# Nanobody variants against a stress-response A/B barrel protein

A threonine on a helix of the target, Stress-response A/B barrel domain-containing protein, lay where the CDR1 and CDR2 loops of the starting nanobody (VHH) met. Acidic residues lay to one side of it, and a largely hydrophobic surface of helix and strand to the other. All structures and binding effects described here were computed, and none was measured.

Target sequence: MKPIITLFTALLFASCGEEPRKEKTEKQNKTVEENTETEAPKLRHVVLFKFKESSSTEDINLVEEAFNALPSKIDVIKGYEWGMNNSPESLNKDLTHCFLLTFDNEDDRDTYLTHPDHVAFGDIAGPHIADVLVVDYWAK

Starting nanobody: EVQLVESGGGLVQPGRSLTLSCAASGFTITDFVTGWYRQAPGKQRELVAAIRESATNYADSVKGRFTISRDNAKNSIYLQMNSLRPEDTALYYCAALGFLGLGDYWGQGTQVTVSS

Residues are numbered sequentially along each chain, without an antibody numbering scheme. Every substitution was made in the binder, and each step was built on and compared with the running best.

## 1. Val33Met

Val33 in CDR1 rested against target Leu113 and Thr114. Methionine in its place came out behind in the prediction. The variant could not be placed reliably on the target; the longer side chain may have been hard to fit so close to the helix.

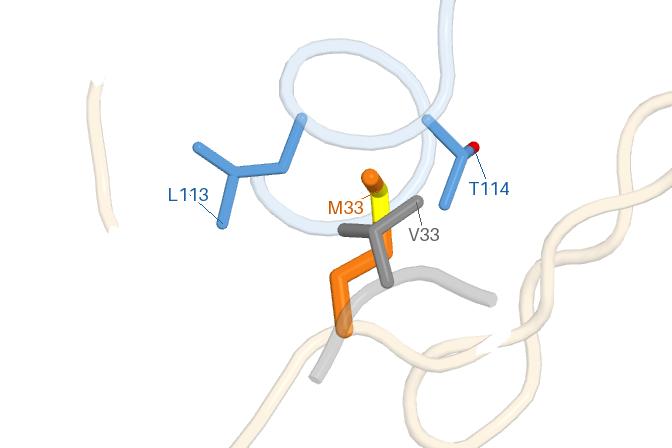
Val33Met beside target Leu113 and Thr114, with the old side chain in gray, the new one in orange and target residues in blue. The close-ups each come from a single predicted structure, whose polar contacts are dashed; the description keeps to bonds found in a majority of the models.

## 2. Arg52Tyr

Arg52 in CDR2 lay against target Asp110 and formed a salt bridge with it. Tyrosine was predicted to be harmless but no better, so arginine stayed. The binder shifted, and the ring met target Asp110 and Leu113. Added nonpolar contact may have offset the lost charge pair.

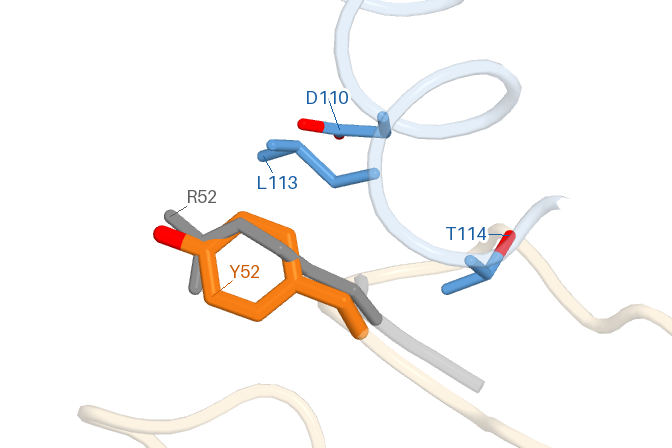
Arg52Tyr with target Asp110, Leu113 and Thr114.

## 3. Ser54Arg

Ser54 in CDR2 only grazed target Asp107. The arginine variant outperformed the start in silico and became the running best. Arg54 formed a salt bridge with Asp107, and in the shifted pose binder Asn57 gained a hydrogen bond to the backbone of target Thr114. The likely benefit was a positive charge on a side chain long enough to reach the carboxylate.

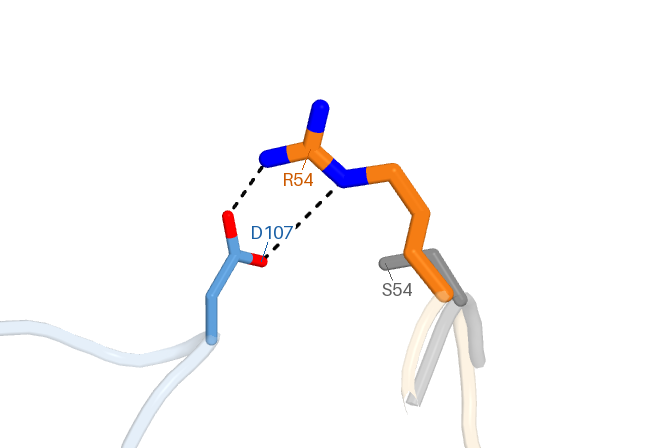
Ser54Arg with target Asp107.

## 4. Ile51Thr

Ile51 in CDR2 made only marginal contact with target Thr114. Substituting threonine was predicted to be harmful. The contact remained marginal, and binder Leu47 gained packing against target Pro116, so the interface did not explain the loss. Isoleucine here often faces the nanobody's core, where it may have supported the loop.

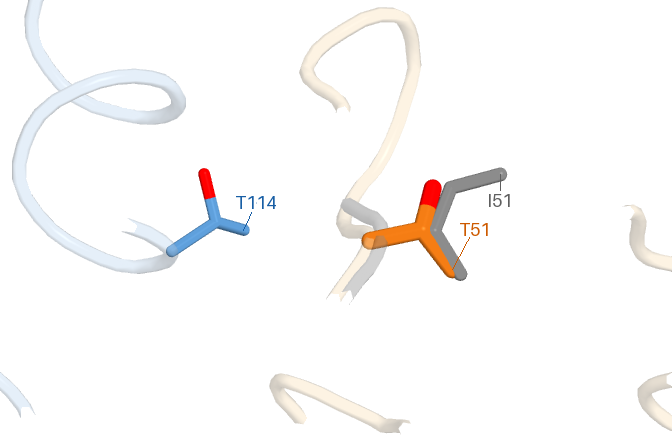
Ile51Thr near target Thr114.

## 5. Ala50Tyr

The methyl group of Ala50 in CDR2 sat against target Thr114. With tyrosine there, the design was far inferior by the score. No dependable binding pose emerged. A space suited to alanine probably could not take an aromatic ring without pushing the helix away.

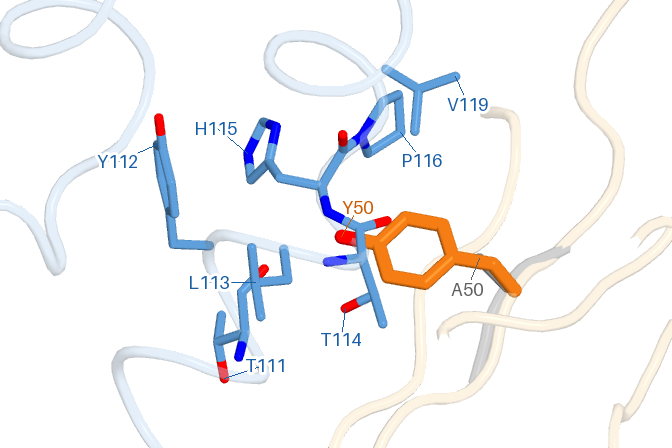
Ala50Tyr laid onto the earlier design's pose, among target residues including Leu113, Thr114, His115 and Pro116.

## 6. Ala50Ser, Tyr58Trp and Leu100Ser

Binder Ala50 contacted target Thr114, Tyr58 brushed target Pro116, and Leu100 in CDR3 nestled among target Phe49, Phe121, Ala125 and Ile129. The triple substitution came out far behind in the prediction, and its placement was uncertain. Putting polar serines at nonpolar contacts was a plausible cause, though no single change could be blamed.

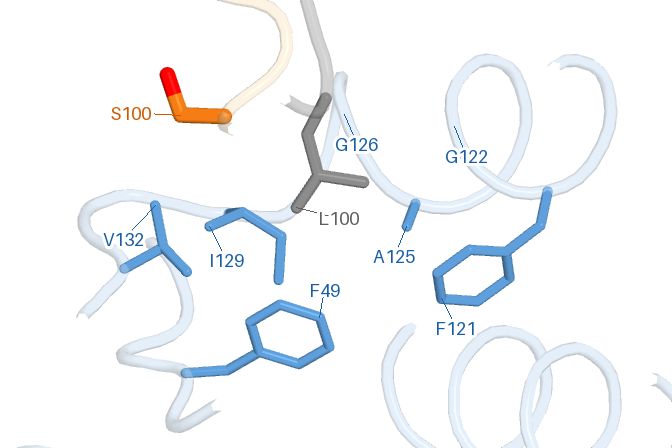
Leu100Ser laid onto the earlier design's pose, near target Phe49, Phe121, Ala125 and Ile129.

## 7. Arg54Gln

Glutamine replaced Arg54, the salt-bridge partner of target Asp107. This variant underperformed in silico. Gln54 held no persistent contact with the target, and binder Leu100 lost its packing against target Ala125. A long polar side chain apparently could not stand in for a charged one.

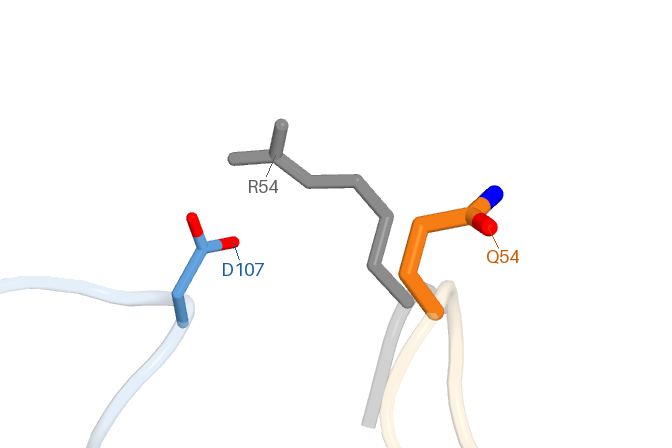
Arg54Gln with target Asp107.

## 8. Val33Leu, Asn57Ser and Leu100Gly

Binder Val33 touched target Leu113 and Thr114, and Leu100 occupied the hydrophobic patch around target Phe49. Binder Asn57 hydrogen-bonded to the target backbone at Thr111 and Thr114 and to the Thr114 side chain, while lying against Thr114 and Pro116. Together, the substitutions were predicted to be harmful.

In a shifted pose, Leu33 kept valine's partners, whereas Ser57 retained only the packing and backbone hydrogen bond at target Thr114. Gly100 traded the hydrophobic patch for a backbone-to-backbone hydrogen bond with target Gly126. Binder Arg54 gained a salt bridge to target Glu106. The losses at binder positions 57 and 100 may have outweighed such gains, but their effects were not separated.

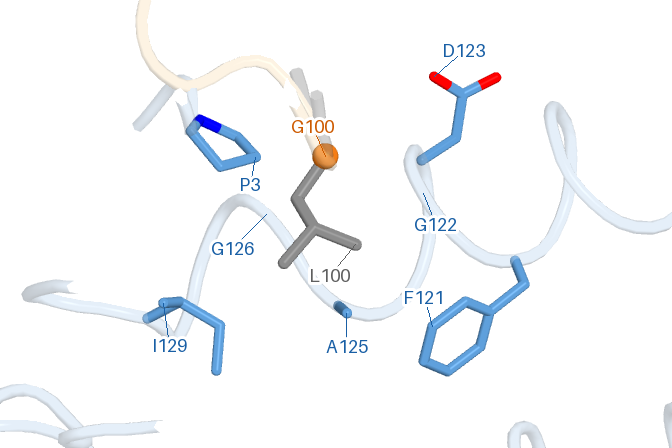
Leu100Gly with target Phe121, Ala125, Gly126 and Ile129.

## 9. Ile51Glu, Arg52Lys and Tyr58Phe

Binder Arg52 was paired with target Asp110, while Ile51 and Tyr58 skimmed target Thr114 and Pro116, respectively. The combination was inferior to the running best by the score.

Lys52 touched Asp110 without a salt bridge, Glu51 stayed peripheral, and Phe58 had no lasting contact. As the pose moved, binder Arg54 gained a salt bridge to target Glu106, but Glu53 left target Asp110 and Leu100 left target Ala125 and Ile129. Either these losses or a charge at the probably inward-facing position 51 could have been responsible.

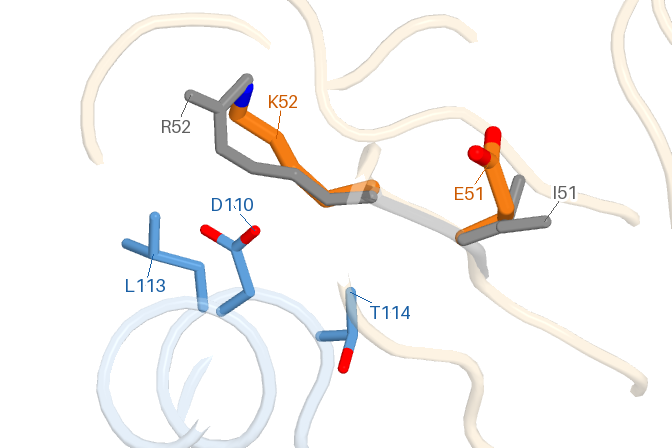
Arg52Lys and Ile51Glu with target Asp110, Leu113 and Thr114.

## 10. Tyr58Arg

Tyr58, at the end of CDR2, scarcely reached target Pro116. Arginine at this position came out behind in the prediction. It found no stable partner on the target. In CDR3, Leu100 lost target Ile129 while Leu102 gained target Val132, which suggested an indirect effect but gave no clear reason.

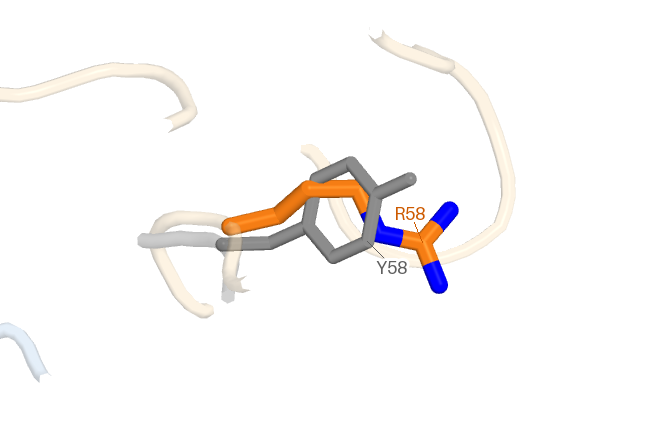
Tyr58Arg, with no target residue close enough to be drawn.

## 11. Arg54Leu

This step put leucine in place of Arg54, which was paired with target Asp107. The substitution was predicted to be harmful. Leu54 lay against target Glu106, Asp107 and Asp110, and its backbone hydrogen-bonded to Asp110. However, the salt bridge was gone, binder Glu53 lost target Asp110, and Leu100 lost target Ala125 and Ile129. Nonpolar contact seemed a poor exchange for charge pairing on such an acidic surface.

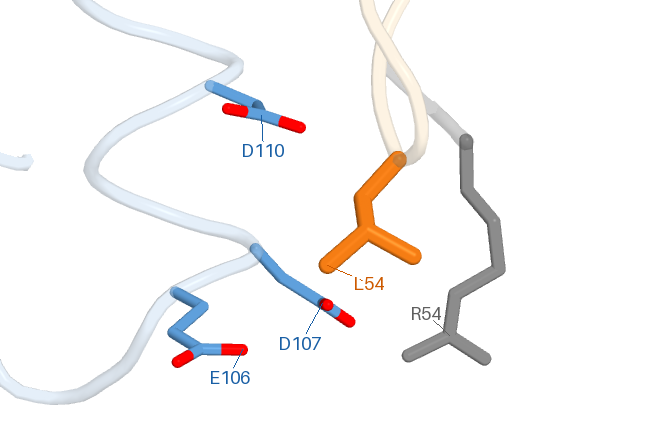
Arg54Leu with target Glu106, Asp107 and Asp110.

## 12. Ile51Leu

Ile51, in glancing contact with target Thr114, was exchanged for its isomer leucine. The variant underperformed in silico. Leu51 touched the target just as lightly. Elsewhere, binder Leu47 and Leu97 gained target Pro116 and Val119, respectively, while Leu100 lost target Ala125 and Ile129. Taken with the threonine result, this suggested that both the shape and the hydrophobicity of isoleucine mattered within the nanobody.

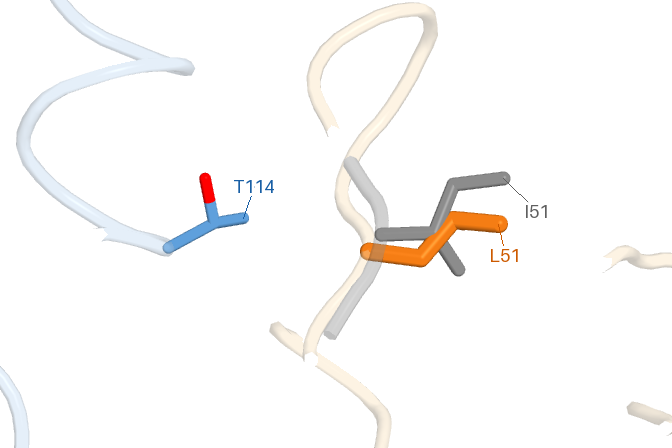
Ile51Leu near target Thr114.

## 13. Arg54Tyr, Asn57Met and Phe99Trp

Binder Arg54 paired with target Asp107, Asn57 hydrogen-bonded to target Thr111 and Thr114, and Phe99 in CDR3 lay on target Val47, Phe49 and Val132. Replacing all three was predicted to be very harmful. There was no trustworthy pose from which to read contacts. Tyrosine lacks arginine's charge and methionine lacks asparagine's amide, so lost polar interactions were a likely factor, although tryptophan's bulk could also have contributed.

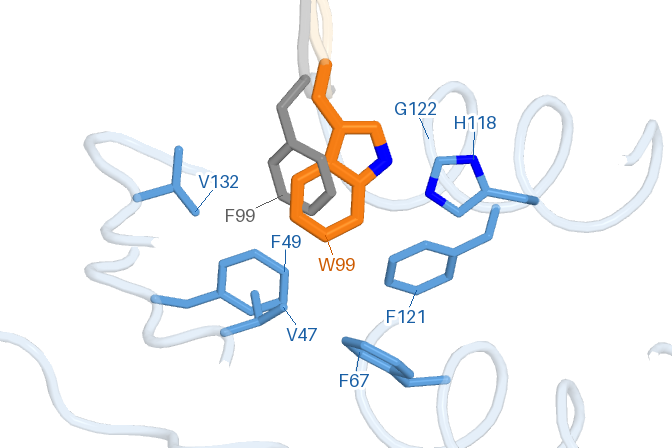
Phe99Trp with target Val47, Phe49, Phe121 and Val132.

## 14. Tyr58Ala

Tyr58, with its faint contact to target Pro116, was shortened to alanine. This design came out ahead in the prediction and became the running best. Ala58 still only brushed Pro116. Framework Leu47 gained packing on that proline, and binder Asn57 lost its hydrogen bond to the backbone of target Thr114. Removing the ring may have let the surfaces settle together, but the Leu47 contact had also appeared in losing variants and was not a sufficient explanation.

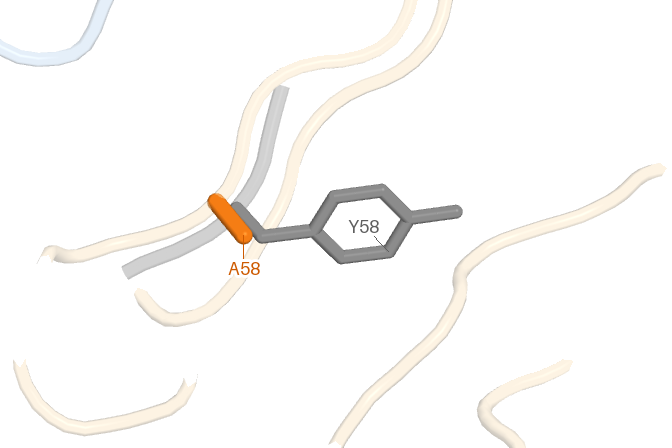
Tyr58Ala, with no target residue near enough to be shown.

## 15. Thr34Met, Phe99Pro and Leu102Gln

In the running best, Phe99 touched target Val47 and Val132, while Thr34 in CDR1 and Leu102 in CDR3 had no consistent target contact. The variant with all three substitutions was superior by the score and was carried forward.

Gln102 settled against target Gly126, and neither Met34 nor Pro99 held a steady contact. Proline may have stiffened CDR3, and methionine may have filled the nanobody's core better. The gain could be credited only to the set.

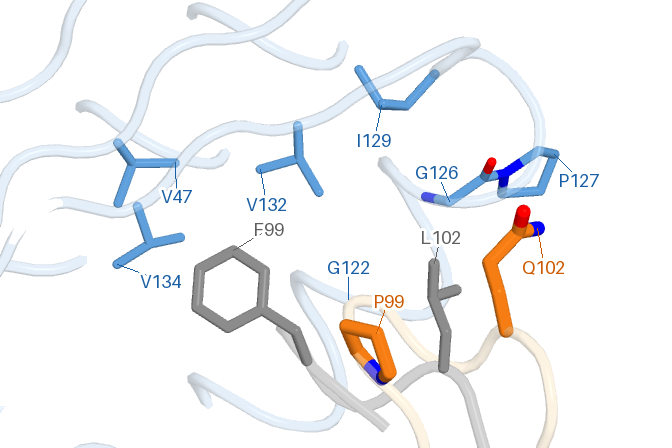
Phe99Pro and Leu102Gln with target Val47, Gly126, Pro127 and Val132.

## 16. Ile51Val, Glu53Asp and Asn57Asp

Binder Ile51 grazed target Thr114, and Glu53 lay against target Asp110. Binder Asn57 hydrogen-bonded to target Thr114 and the Thr111 backbone, and rested along Thr114, His115 and Pro116. These substitutions left the design far behind in the prediction, without a credible pose. Aspartate at 57 would lose the amide's hydrogen-bond donor and bring negative charge toward an acidic helix. That was a plausible cause, but the other two changes could not be excluded.

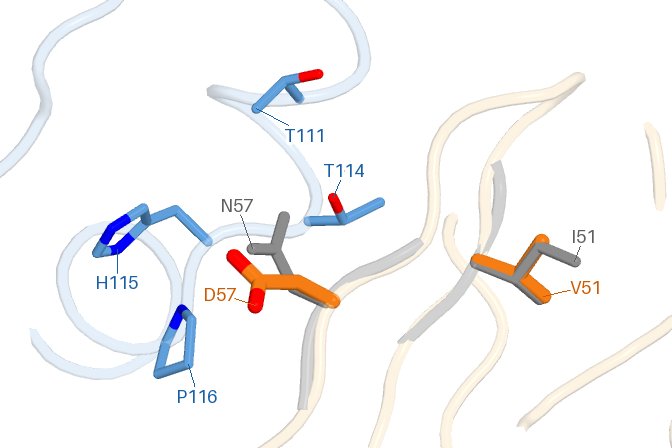
Asn57Asp and Ile51Val with target Thr111, Thr114, His115 and Pro116.

## 17. Leu100Ala

Leu100 now contacted target Phe49, Ile129 and Val132. Trimming it to alanine came out about level in the prediction, and the running best kept leucine. Ala100 retained only Phe49, while binder Pro99 picked up target Val132. The neighboring proline may have compensated for the smaller side chain.

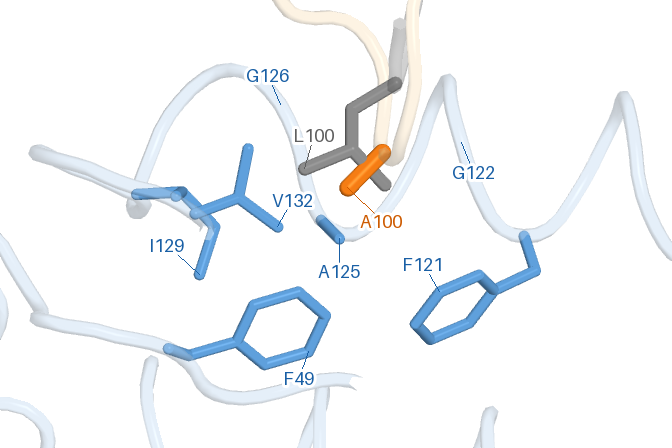
Leu100Ala with target Phe49, Ile129 and Val132.

## The overall best design

The design from step 15 ranked highest, carrying Thr34Met, Ser54Arg, Tyr58Ala, Phe99Pro and Leu102Gln. It far outperformed the start in silico, and its interface was predicted with moderate confidence.

Final nanobody: EVQLVESGGGLVQPGRSLTLSCAASGFTITDFVMGWYRQAPGKQRELVAAIRERATNAADSVKGRFTISRDNAKNSIYLQMNSLRPEDTALYYCAALGPLGQGDYWGQGTQVTVSS

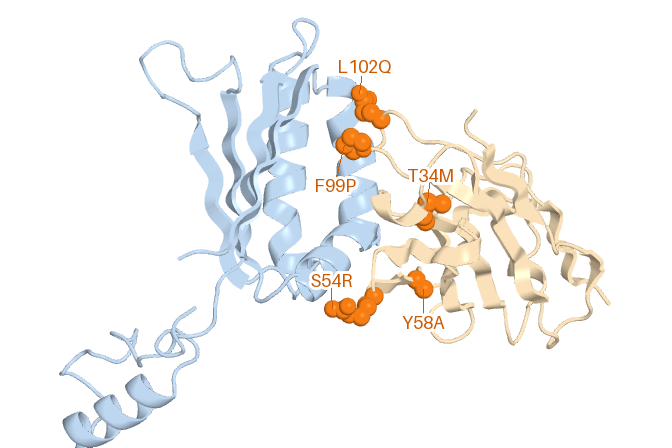
The final complex, with the target in pale blue, the binder in pale orange and the side chains that differ from the start as orange spheres.

## What this target wants from a binder

At the acidic patch, the predictions favored arginine at binder position 54, paired with target Asp107, over serine, glutamine or leucine. Binder Arg52 paired with target Asp110, although tyrosine served about as well.

Around target Thr114, they favored compact side chains at binder Val33 and Ala50, and the hydrogen-bonding amide of Asn57. Every variant lacking that asparagine fell behind, though each carried other changes too. Binder Leu47 and Leu97 supplied nonpolar cover around target Pro116 and Val119, and were never varied.

At the hydrophobic patch around target Phe49, the predictions favored a nonpolar residue at binder position 100, with alanine sufficient in the final background. Met34, Pro99 and Gln102 were favored as a group. Isoleucine at 51 and alanine at 58 were preferred despite making little contact with the target.

The predictions argued against methionine at 33, a large ring at 50, replacement of Ile51 and loss of the positive charge at 54. Less directly, they also disfavored removing the amide at 57 or placing serine or glycine at 100.